# Shaping a minibinder against a streptococcal DNA methyltransferase domain

The target is an N6 adenine-specific DNA methyltransferase N-terminal domain-containing protein from Streptococcaceae, possibly just one domain of it. Its binding site is mostly helical, with hydrophobic side chains interspersed with charged ones.

Target sequence: MNNSKLPIFQSNDINISNEVNMVWSIANTLRGAYRADKYRDVIIPLFVIARLEAALLPTKQSVVEAYAKNQNTPKQVLESISGYKYYNASKFTLKNLLDEPDNIKTNFESYLEGYSNRVQDILKSLNLAPKSI

The binder is a helical miniprotein of 90 residues, starting as: DKIDKLFDKFDNFLNKILQEYEDDDDDDGALEAAKEVIDKFEKLLKKYGGDDADDAEGFPKMFNKMDDKKKKKVYKAFDVITFLLIKEIN

The two are predicted to dock like this:
């Protein structure tokens, strides 16, 4: 067994249908905000981002509250709350982006900016969070 | 049958990647490995679904037509990419 491999991916049942529906809803809503020839470059990133988010969801509210109380909270404290070497301090989740479809580009950018800087850098390096989303 | 062999070849590649990064202290090149997995995955999906692989309405249709073995390999690809990113984060 690989001790540090795939801890996020031990969902027993397929949450993939729900994940696919969410990803397609976000991608369709974003479709009006950027060129069609970039559409496919969003699908795989959204699936990967959804998995990164899923690991954080149980502690997300606590991270968001700690950050809101003190925007200078050290990253190590937020990581301790999340239980991972990364976090997302924005109020957004992928699902609640769909609550304001007319604002989805701005809100999605805010959502991505809520990730730890290292996560943002990694996603940018892979073209998983292009500026024109 | 030819498509099944392409999925098997891709799965073998995923297994090679997982073996390469099996040890916690071997995180060198994880980002480049993630790029390679993404590239091969996109090419596989294009060969399987053609234009549907890039289309918002087509992707669910393509995915729903896959048998369980192919679906598992698609899920595994996302898992491997995410695993490599967590390696890079740490």
């Amino acid at each position: 067994m690989n001790n540090s491999k795939l801890p996020i991916f031990q969902s027993n049942d397929i949450n993939i249908s729900n994940e696919v529906n969410m990803v397609w809803s976000i991608a369709n809503t974003l479709r009006g905000a950027y060129r069609a020839d970039k559409y496919r470059d969003v699908i795989i990133p959204l699936f990967v981002i959804a998995r990164l988010e899923a690991a954080l969801l149980p502690t997300k509210q606590s991270v968001v509250e700690a950050y809101a109380k003190n925007q200078n909270t050290p990253k190590q404290v937020l990581e301790s709350i999340s239980g991972y070497k990364y976090y997302n301090a924005s109020k957004f989740t992928l699902k609640n982006l769909l609550d304001e479809p007319d604002n989805i580009k701005t809100n999605f950018e805010s959502y991505l900016e809520g990730y730890s800087n290292r996560v943002q850098d990694i996603l940018k390096s892979l073209n998983l969070a292009p500026k024109s989303i | 049958d030819k498509i099944d062999k392409l999925f098997d070849k891709f799965d073998n590649f995923l297994n090679k990647i997982l073996q390469e990064y099996e040890d916690d202290d071997d995180d060198d090149g994880a980002l480049e490995a993630a790029k390679e997995v993404i590239d091969k995955f996109e090419k596989l999906l294009k060969k399987y679904g053609g234009d549907d692989a890039d289309d918002a309405e087509g992707f669910p249709k393509m995915f729903n037509k896959m048998d369980d073995k192919k679906k598992k390999k698609v899920y595994k690809a996302f898992d491997v990419i995410t695993f490599l990113l967590i390696k890079e984060i740490n």

Everything said here about binding, structures and outcomes alike, is computed rather than measured. Each design makes substitutions in the current lead, the best binder so far, and is compared with it.

## Helices 3 and 4 on the target's helices

The first design combines Phe59→Leu, Pro60→Val and Asp79→Glu, and predicted affinity decreases. On helix 3, Leu59 and Val60 still lie against target Trp24. On helix 4, Glu79 keeps the salt bridge to target Arg51 but trades target Phe9 for Leu6, Pro7 and Ile8. Binder Phe41 leaves target Ile44, yet no single substitution stands out as the cause.

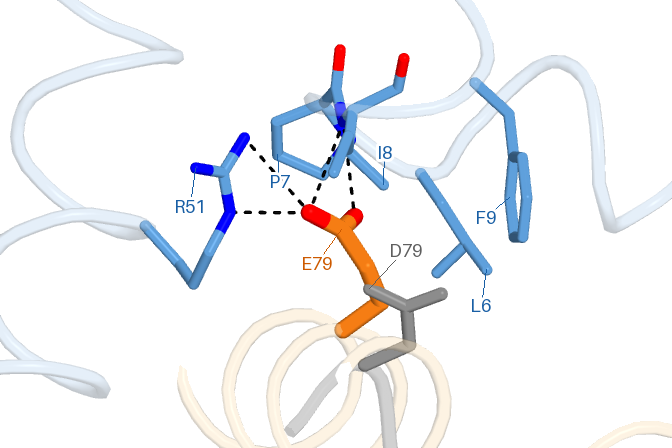
Asp79→Glu near target Ile8, Phe9 and Arg51, with the old side chain gray, the new one orange and target residues blue. In every panel, a dashed line is a polar contact in that particular model; only those that persist from model to model count as bonds in the text.

With Tyr21→Trp and Leu85→Phe, predicted affinity is essentially unchanged. Position 21, on helix 1, has no stable contact either way. On helix 4, Phe85 meets target Val48 and Ile122 in place of Leu126, and the binder shifts. This looks like an even exchange of hydrophobic contacts, and the starting design remains the current lead.

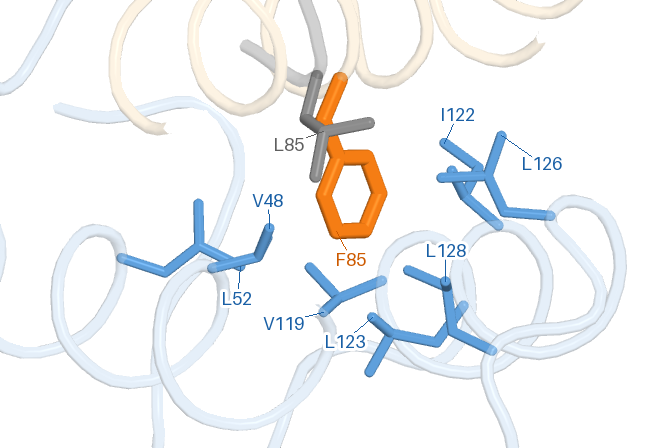
Leu85→Phe among target Val48, Ile122 and Leu126.

Glu22→Gly, Pro60→Leu and Asp79→Tyr together decrease predicted affinity. Gly22 makes a backbone hydrogen bond to target Asn2, and Leu60 stays on target Trp24. Tyr79 still touches target Phe9 but, being neutral, cannot form the salt bridge to target Arg51, which may account for part of the loss.

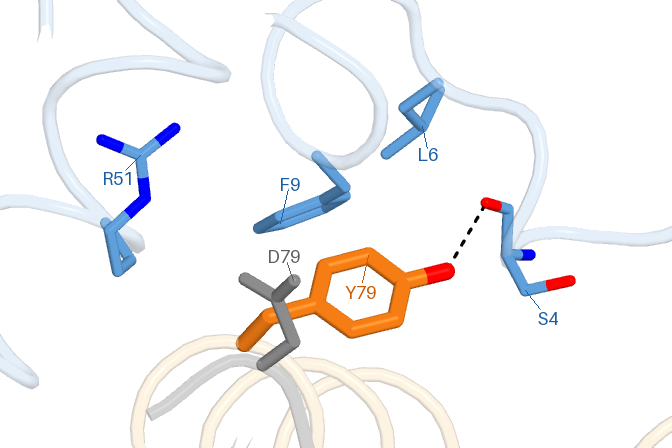
Asp79→Tyr beside target Leu6, Phe9 and Arg51.

## The edges at target Tyr39 and Leu126

Asp55→Gly, at the start of helix 3, leaves predicted affinity about level and is not kept. The aspartate only grazes target Tyr39, so glycine has little to lose. That ring exchanges binder Ala56 for Leu45 and Lys46, while binder Asp39 replaces Asp54 as the partner of target Arg40.

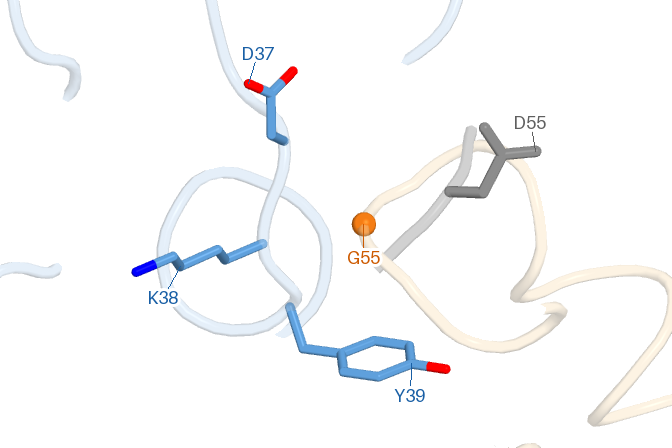
Asp55→Gly near target Asp37, Lys38 and Tyr39, with the old binder overlaid on the new pose.

Leu31→Lys, on helix 2, increases predicted affinity and gives a new current lead. The leucine rests on target Leu126, whereas the lysine just brushes target Ser125. Further along, binder Ile38 gains target Arg40, binder Leu45 and Lys46 gain target Tyr39, and binder Glu42 no longer sits near the like charge of target Asp41. The benefit probably comes from this resettling more than from lysine's own contact.

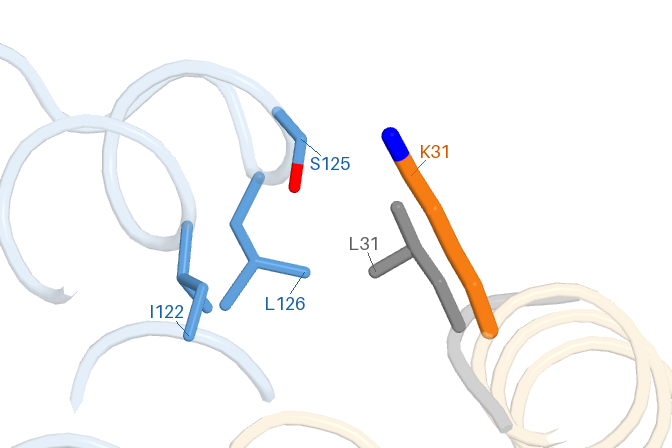
Leu31→Lys beside target Ile122, Ser125 and Leu126.

Pairing Lys46→Trp with Asp54→Tyr decreases predicted affinity sharply. Trp46 loses the lysine's contact with target Tyr39, while loop residue 54 moves from target Asp37 onto that ring. The backbone hydrogen bond from binder Gly50 to the same tyrosine also goes, suggesting that this edge accommodates the pair of aromatics poorly.

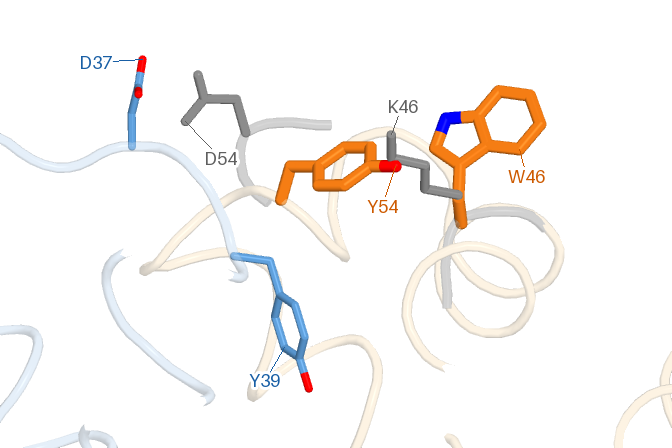
Lys46→Trp and Asp54→Tyr near target Asp37 and Tyr39, with the old binder overlaid on the new pose.

The next design carries Lys31→Arg, Ala56→Val and Tyr75→Phe, and predicted affinity decreases steeply. Val56 gains contacts, including target Trp24 and Ala27, but Arg31 lies close to the positive charge of target Arg118. On helix 4, Phe75 lacks the hydroxyl that bonded to target Glu19 and also leaves target Arg51. Charge repulsion is a plausible cost, though the effects cannot be separated.

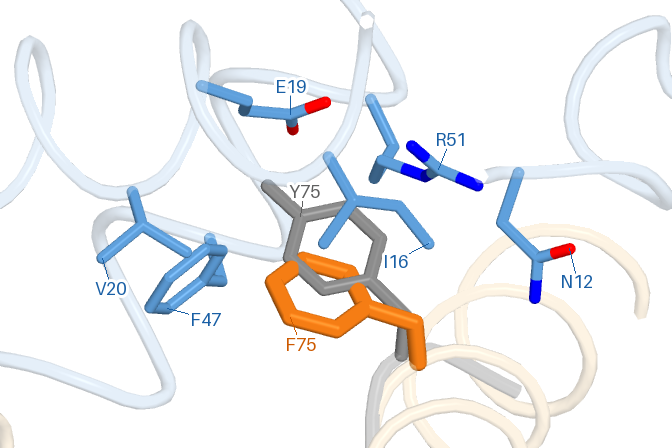
Tyr75→Phe among target Ile16, Glu19, Val20, Phe47 and Arg51.

## Across the middle of the site

Pro60→Glu alone decreases predicted affinity. Proline sits against target Val20 and Trp24; glutamate keeps only the tryptophan, and the binder shifts, pulling its Ile38 off target Ile44. Valine and leucine here also appeared in designs predicted to be weaker, so proline's compact ring or backbone constraint may matter beyond simple hydrophobicity.

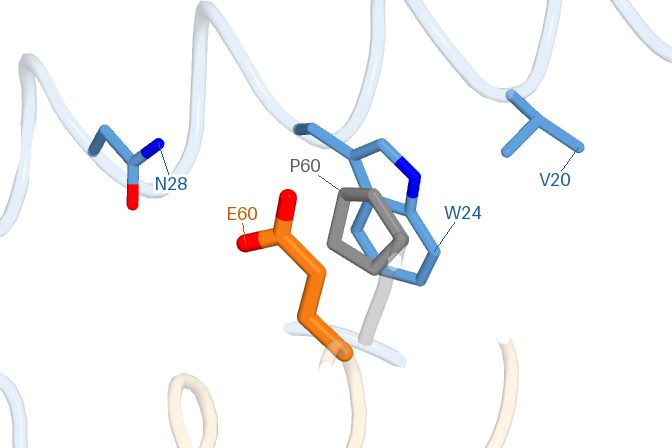
Pro60→Glu beside target Val20, Trp24 and Asn28.

Leu45→Glu, Leu85→Met and Glu88→Lys bring a large decrease in predicted affinity. Position 45 gives up packing against target Tyr39 for a salt bridge to target Arg40, and Met85 settles on target Ile122. Lys88 loses the backbone hydrogen bond to target Arg118 and puts a positive charge nearby. The new contacts apparently do not repay these losses.

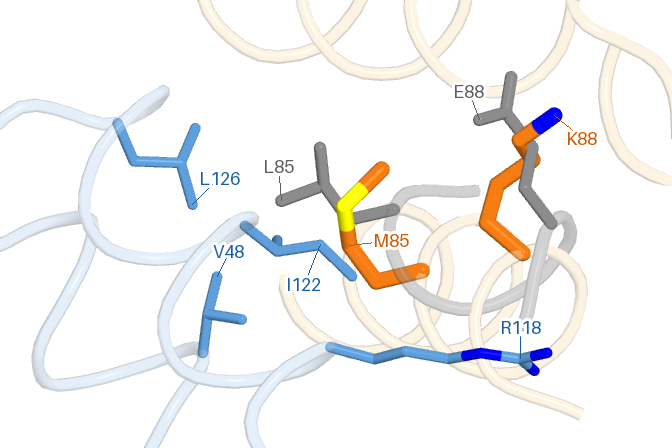
Leu85→Met and Glu88→Lys near target Val48, Arg118, Ile122 and Leu126.

With Val80→Trp, Leu85→Phe and Ile86→Leu, all on helix 4, predicted affinity decreases greatly. In the current lead, Val80 skims target Phe9, Leu85 makes only light contacts, and Ile86 lies against target Tyr86. The altered binder cannot be placed reliably, so there are no new contacts to interpret. Phe85 was tolerated earlier, which casts some suspicion on the other substitutions or the combination.

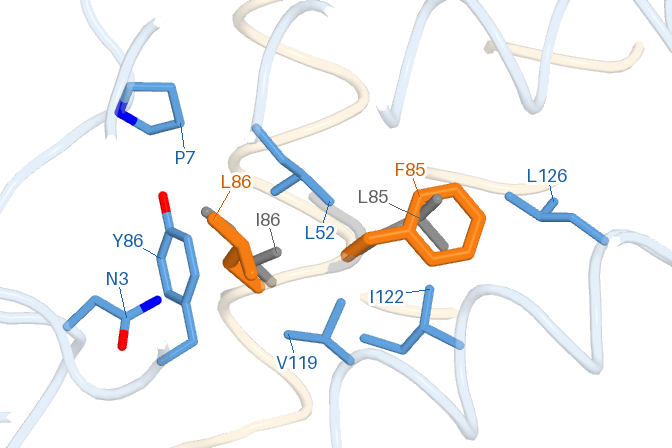
Leu85→Phe and Ile86→Leu with target Leu52, Tyr86, Val119 and Ile122.

Phe41→Ile, Asp55→Pro and Ala56→Val increase predicted affinity, and all three are carried forward. Ile41 touches target Ile44 more lightly than phenylalanine did, but positions 55 and 56, previously without stable contacts, now engage. Pro55 lies along target Asp37, Lys38 and Tyr39. Val56 meets target Ala27, Asn28 and Arg31, and its backbone hydrogen-bonds to target Trp24. Proline suits the first turn of a helix and may help position the valine, which did not ensure a gain in its earlier combination.

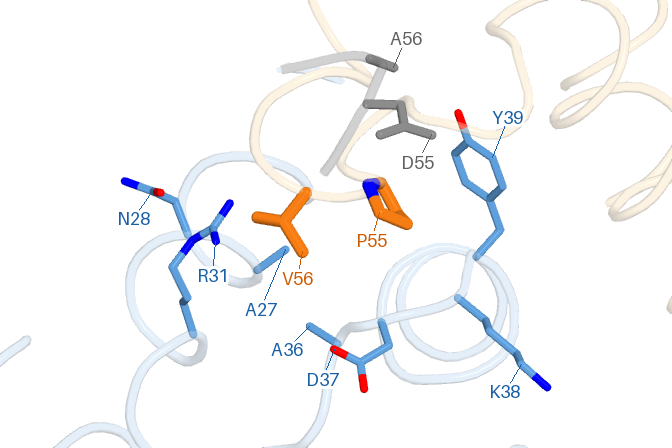
Asp55→Pro and Ala56→Val near target Ala27, Arg31, Asp37 and Tyr39, with the old binder overlaid on the new pose.

When Leu45→Arg, Phe63→His and Phe78→Val are combined, predicted affinity decreases markedly. Arg45 keeps target Tyr39 but loses Ile44, and His63 keeps target Val20 but loses Ile16. Val78 also leaves target Ile44, although it touches Phe47, Val48 and Arg51. Smaller or more polar side chains probably cover this hydrophobic surface less well.

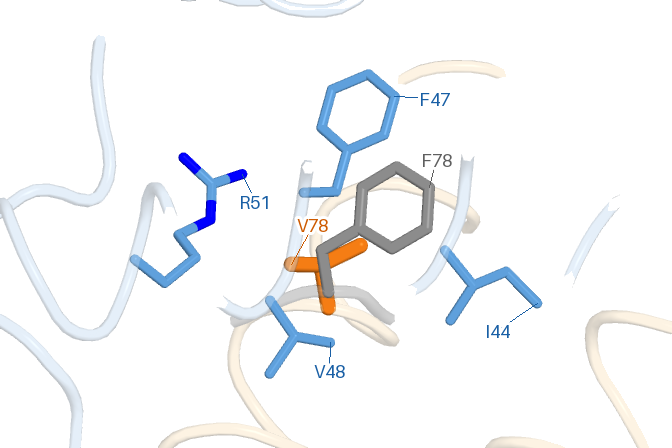
Phe78→Val among target Ile44, Phe47, Val48 and Arg51.

## The binder's terminal helices

Asp11→Tyr makes no appreciable difference to predicted affinity and is set aside. Neither side chain at this helix 1 position holds a contact with the target. Binder Leu18 loses target Leu6, and binder Lys31 loses a hydrogen bond to target Ser125, which suggests that both interactions are dispensable.

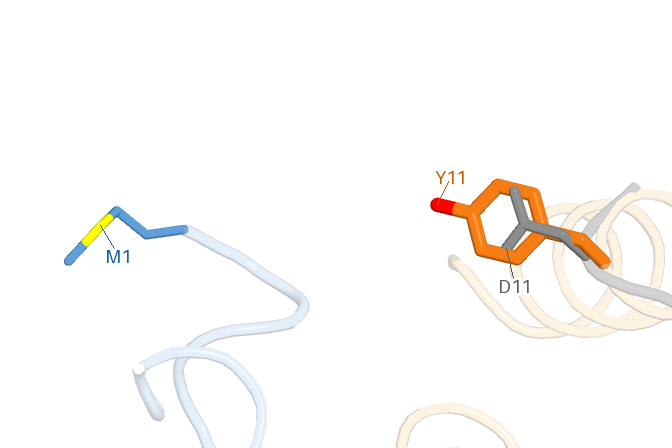
Asp11→Tyr shown with target Met1.

Ile89→Ser, at the tip of helix 4, causes a large decrease in predicted affinity. Isoleucine nestles among target Lys85, Tyr86 and Val119. Serine keeps the backbone hydrogen bond to target Arg118 and touches target Ile122, but leaves that pocket. As a lone substitution, it is good evidence that nonpolar bulk matters here.

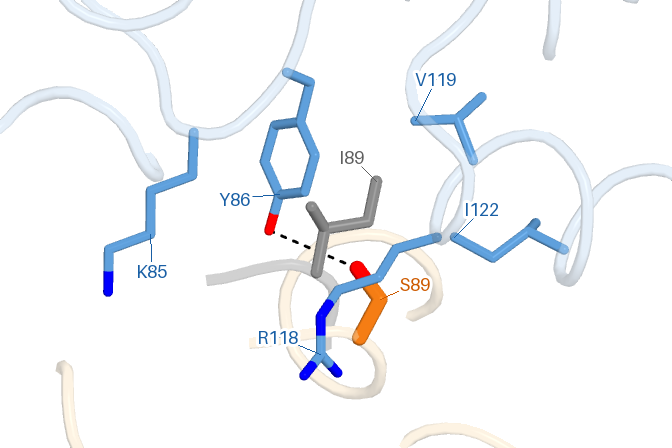
Ile89→Ser among target Lys85, Tyr86, Arg118, Val119 and Ile122.

## Hydrophobic patches and the binder's loops

Ile38→Val, Ala53→Gly and Asp54→Ser decrease predicted affinity substantially. Val38 still reaches target Leu128, and position 53 has no stable contact before or after. The clearest loss is the salt bridge from Asp54 to target Arg31, as serine merely grazes target Ala36. Glycine may also loosen the loop.

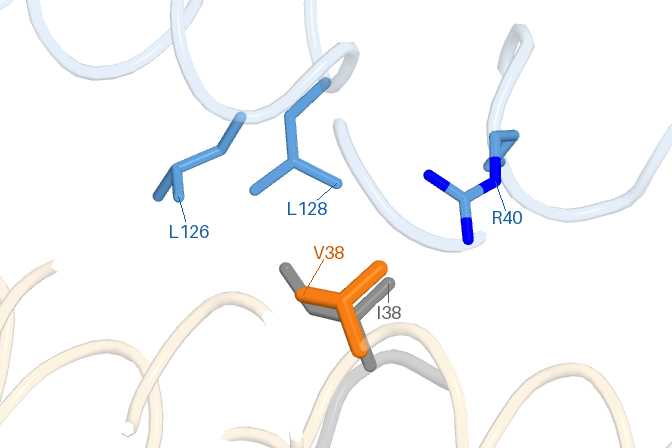
Ile38→Val near target Arg40, Leu126 and Leu128.

With Tyr75→Met and Leu85→Ile, predicted affinity increases, and this design becomes the current lead. Met75 retains target Ile16 and Phe47 while giving up the tyrosine's other contacts, so the hydrogen bond to target Glu19 appears unnecessary. Ile85 turns glancing contacts into real packing against target Ile122 and Leu126. Elsewhere, binder Ala34 gains target Leu126 and binder Val56 gains target Ile43. A closer hydrophobic fit is the likely reason, though neither substitution can be credited alone.

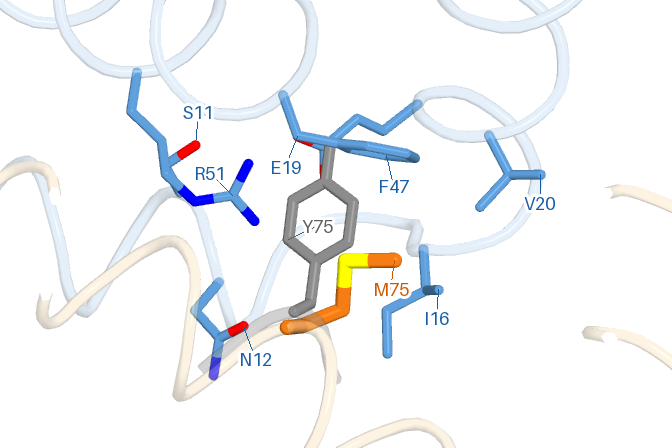
Tyr75→Met among target Ile16, Glu19, Val20 and Phe47.

After Asp24→Glu and Ile41→Val, predicted affinity holds roughly steady, and neither is kept. Loop position 24 has no lasting contact in either form, and valine brushes target Ile44 much as isoleucine does. Binder Glu88 gains a salt bridge to target Arg118 while binder Phe59 loses target Val20, perhaps an even trade.

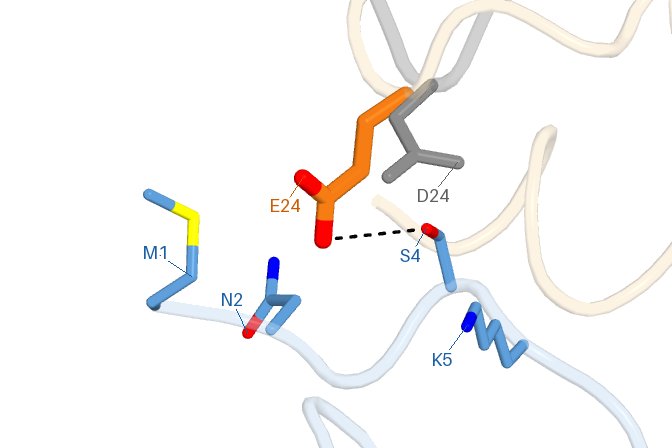
Asp24→Glu shown with target Met1, Asn2, Ser4 and Lys5.

## The whole interface

The best design overall carries Leu31→Lys, Phe41→Ile, Asp55→Pro, Ala56→Val, Tyr75→Met and Leu85→Ile. Its predicted affinity is far higher than at the start, and its interface is modelled with confidence.

Final sequence: DKIDKLFDKFDNFLNKILQEYEDDDDDDGAKEAAKEVIDKIEKLLKKYGGDDADPVEGFPKMFNKMDDKKKKKVMKAFDVITFLIIKEIN

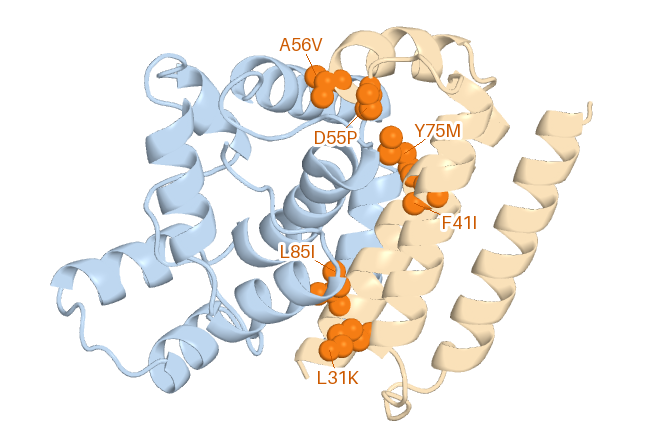
The final complex, with the target pale blue, the binder pale orange and side chains that differ from the start as orange spheres.

The predictions favor a broad nonpolar binder face. At its center, Phe59, Phe63, Met75 and Phe78 cover target Ile16, Val20, Ile43, Ile44 and Phe47. Binder Ile38 and Ile85 cover the patch around target Leu126. Lone substitutions support isoleucine at 89 beside target Tyr86, proline at 60 against target Trp24, and lysine over leucine at 31. Binder Pro55 and Val56 appear to seat the start of helix 3, with Leu45 against target Tyr39.

Around this face, the models favor acidic binder residues opposite target arginines: Asp39 and Glu42 at Arg40, Asp54 at Arg31, and Asp79 at Arg51. They disfavor serine at 89 and glutamate at 60. Less certainly, since the evidence comes from combined substitutions, they disfavor removing the acids at 54 and 79, placing positive charge close to target Arg118, charging position 45, and making the central hydrophobic residues smaller and more polar. Binder positions 11, 21 and 24, which lack stable contacts, show no predicted gain from the substitutions tried.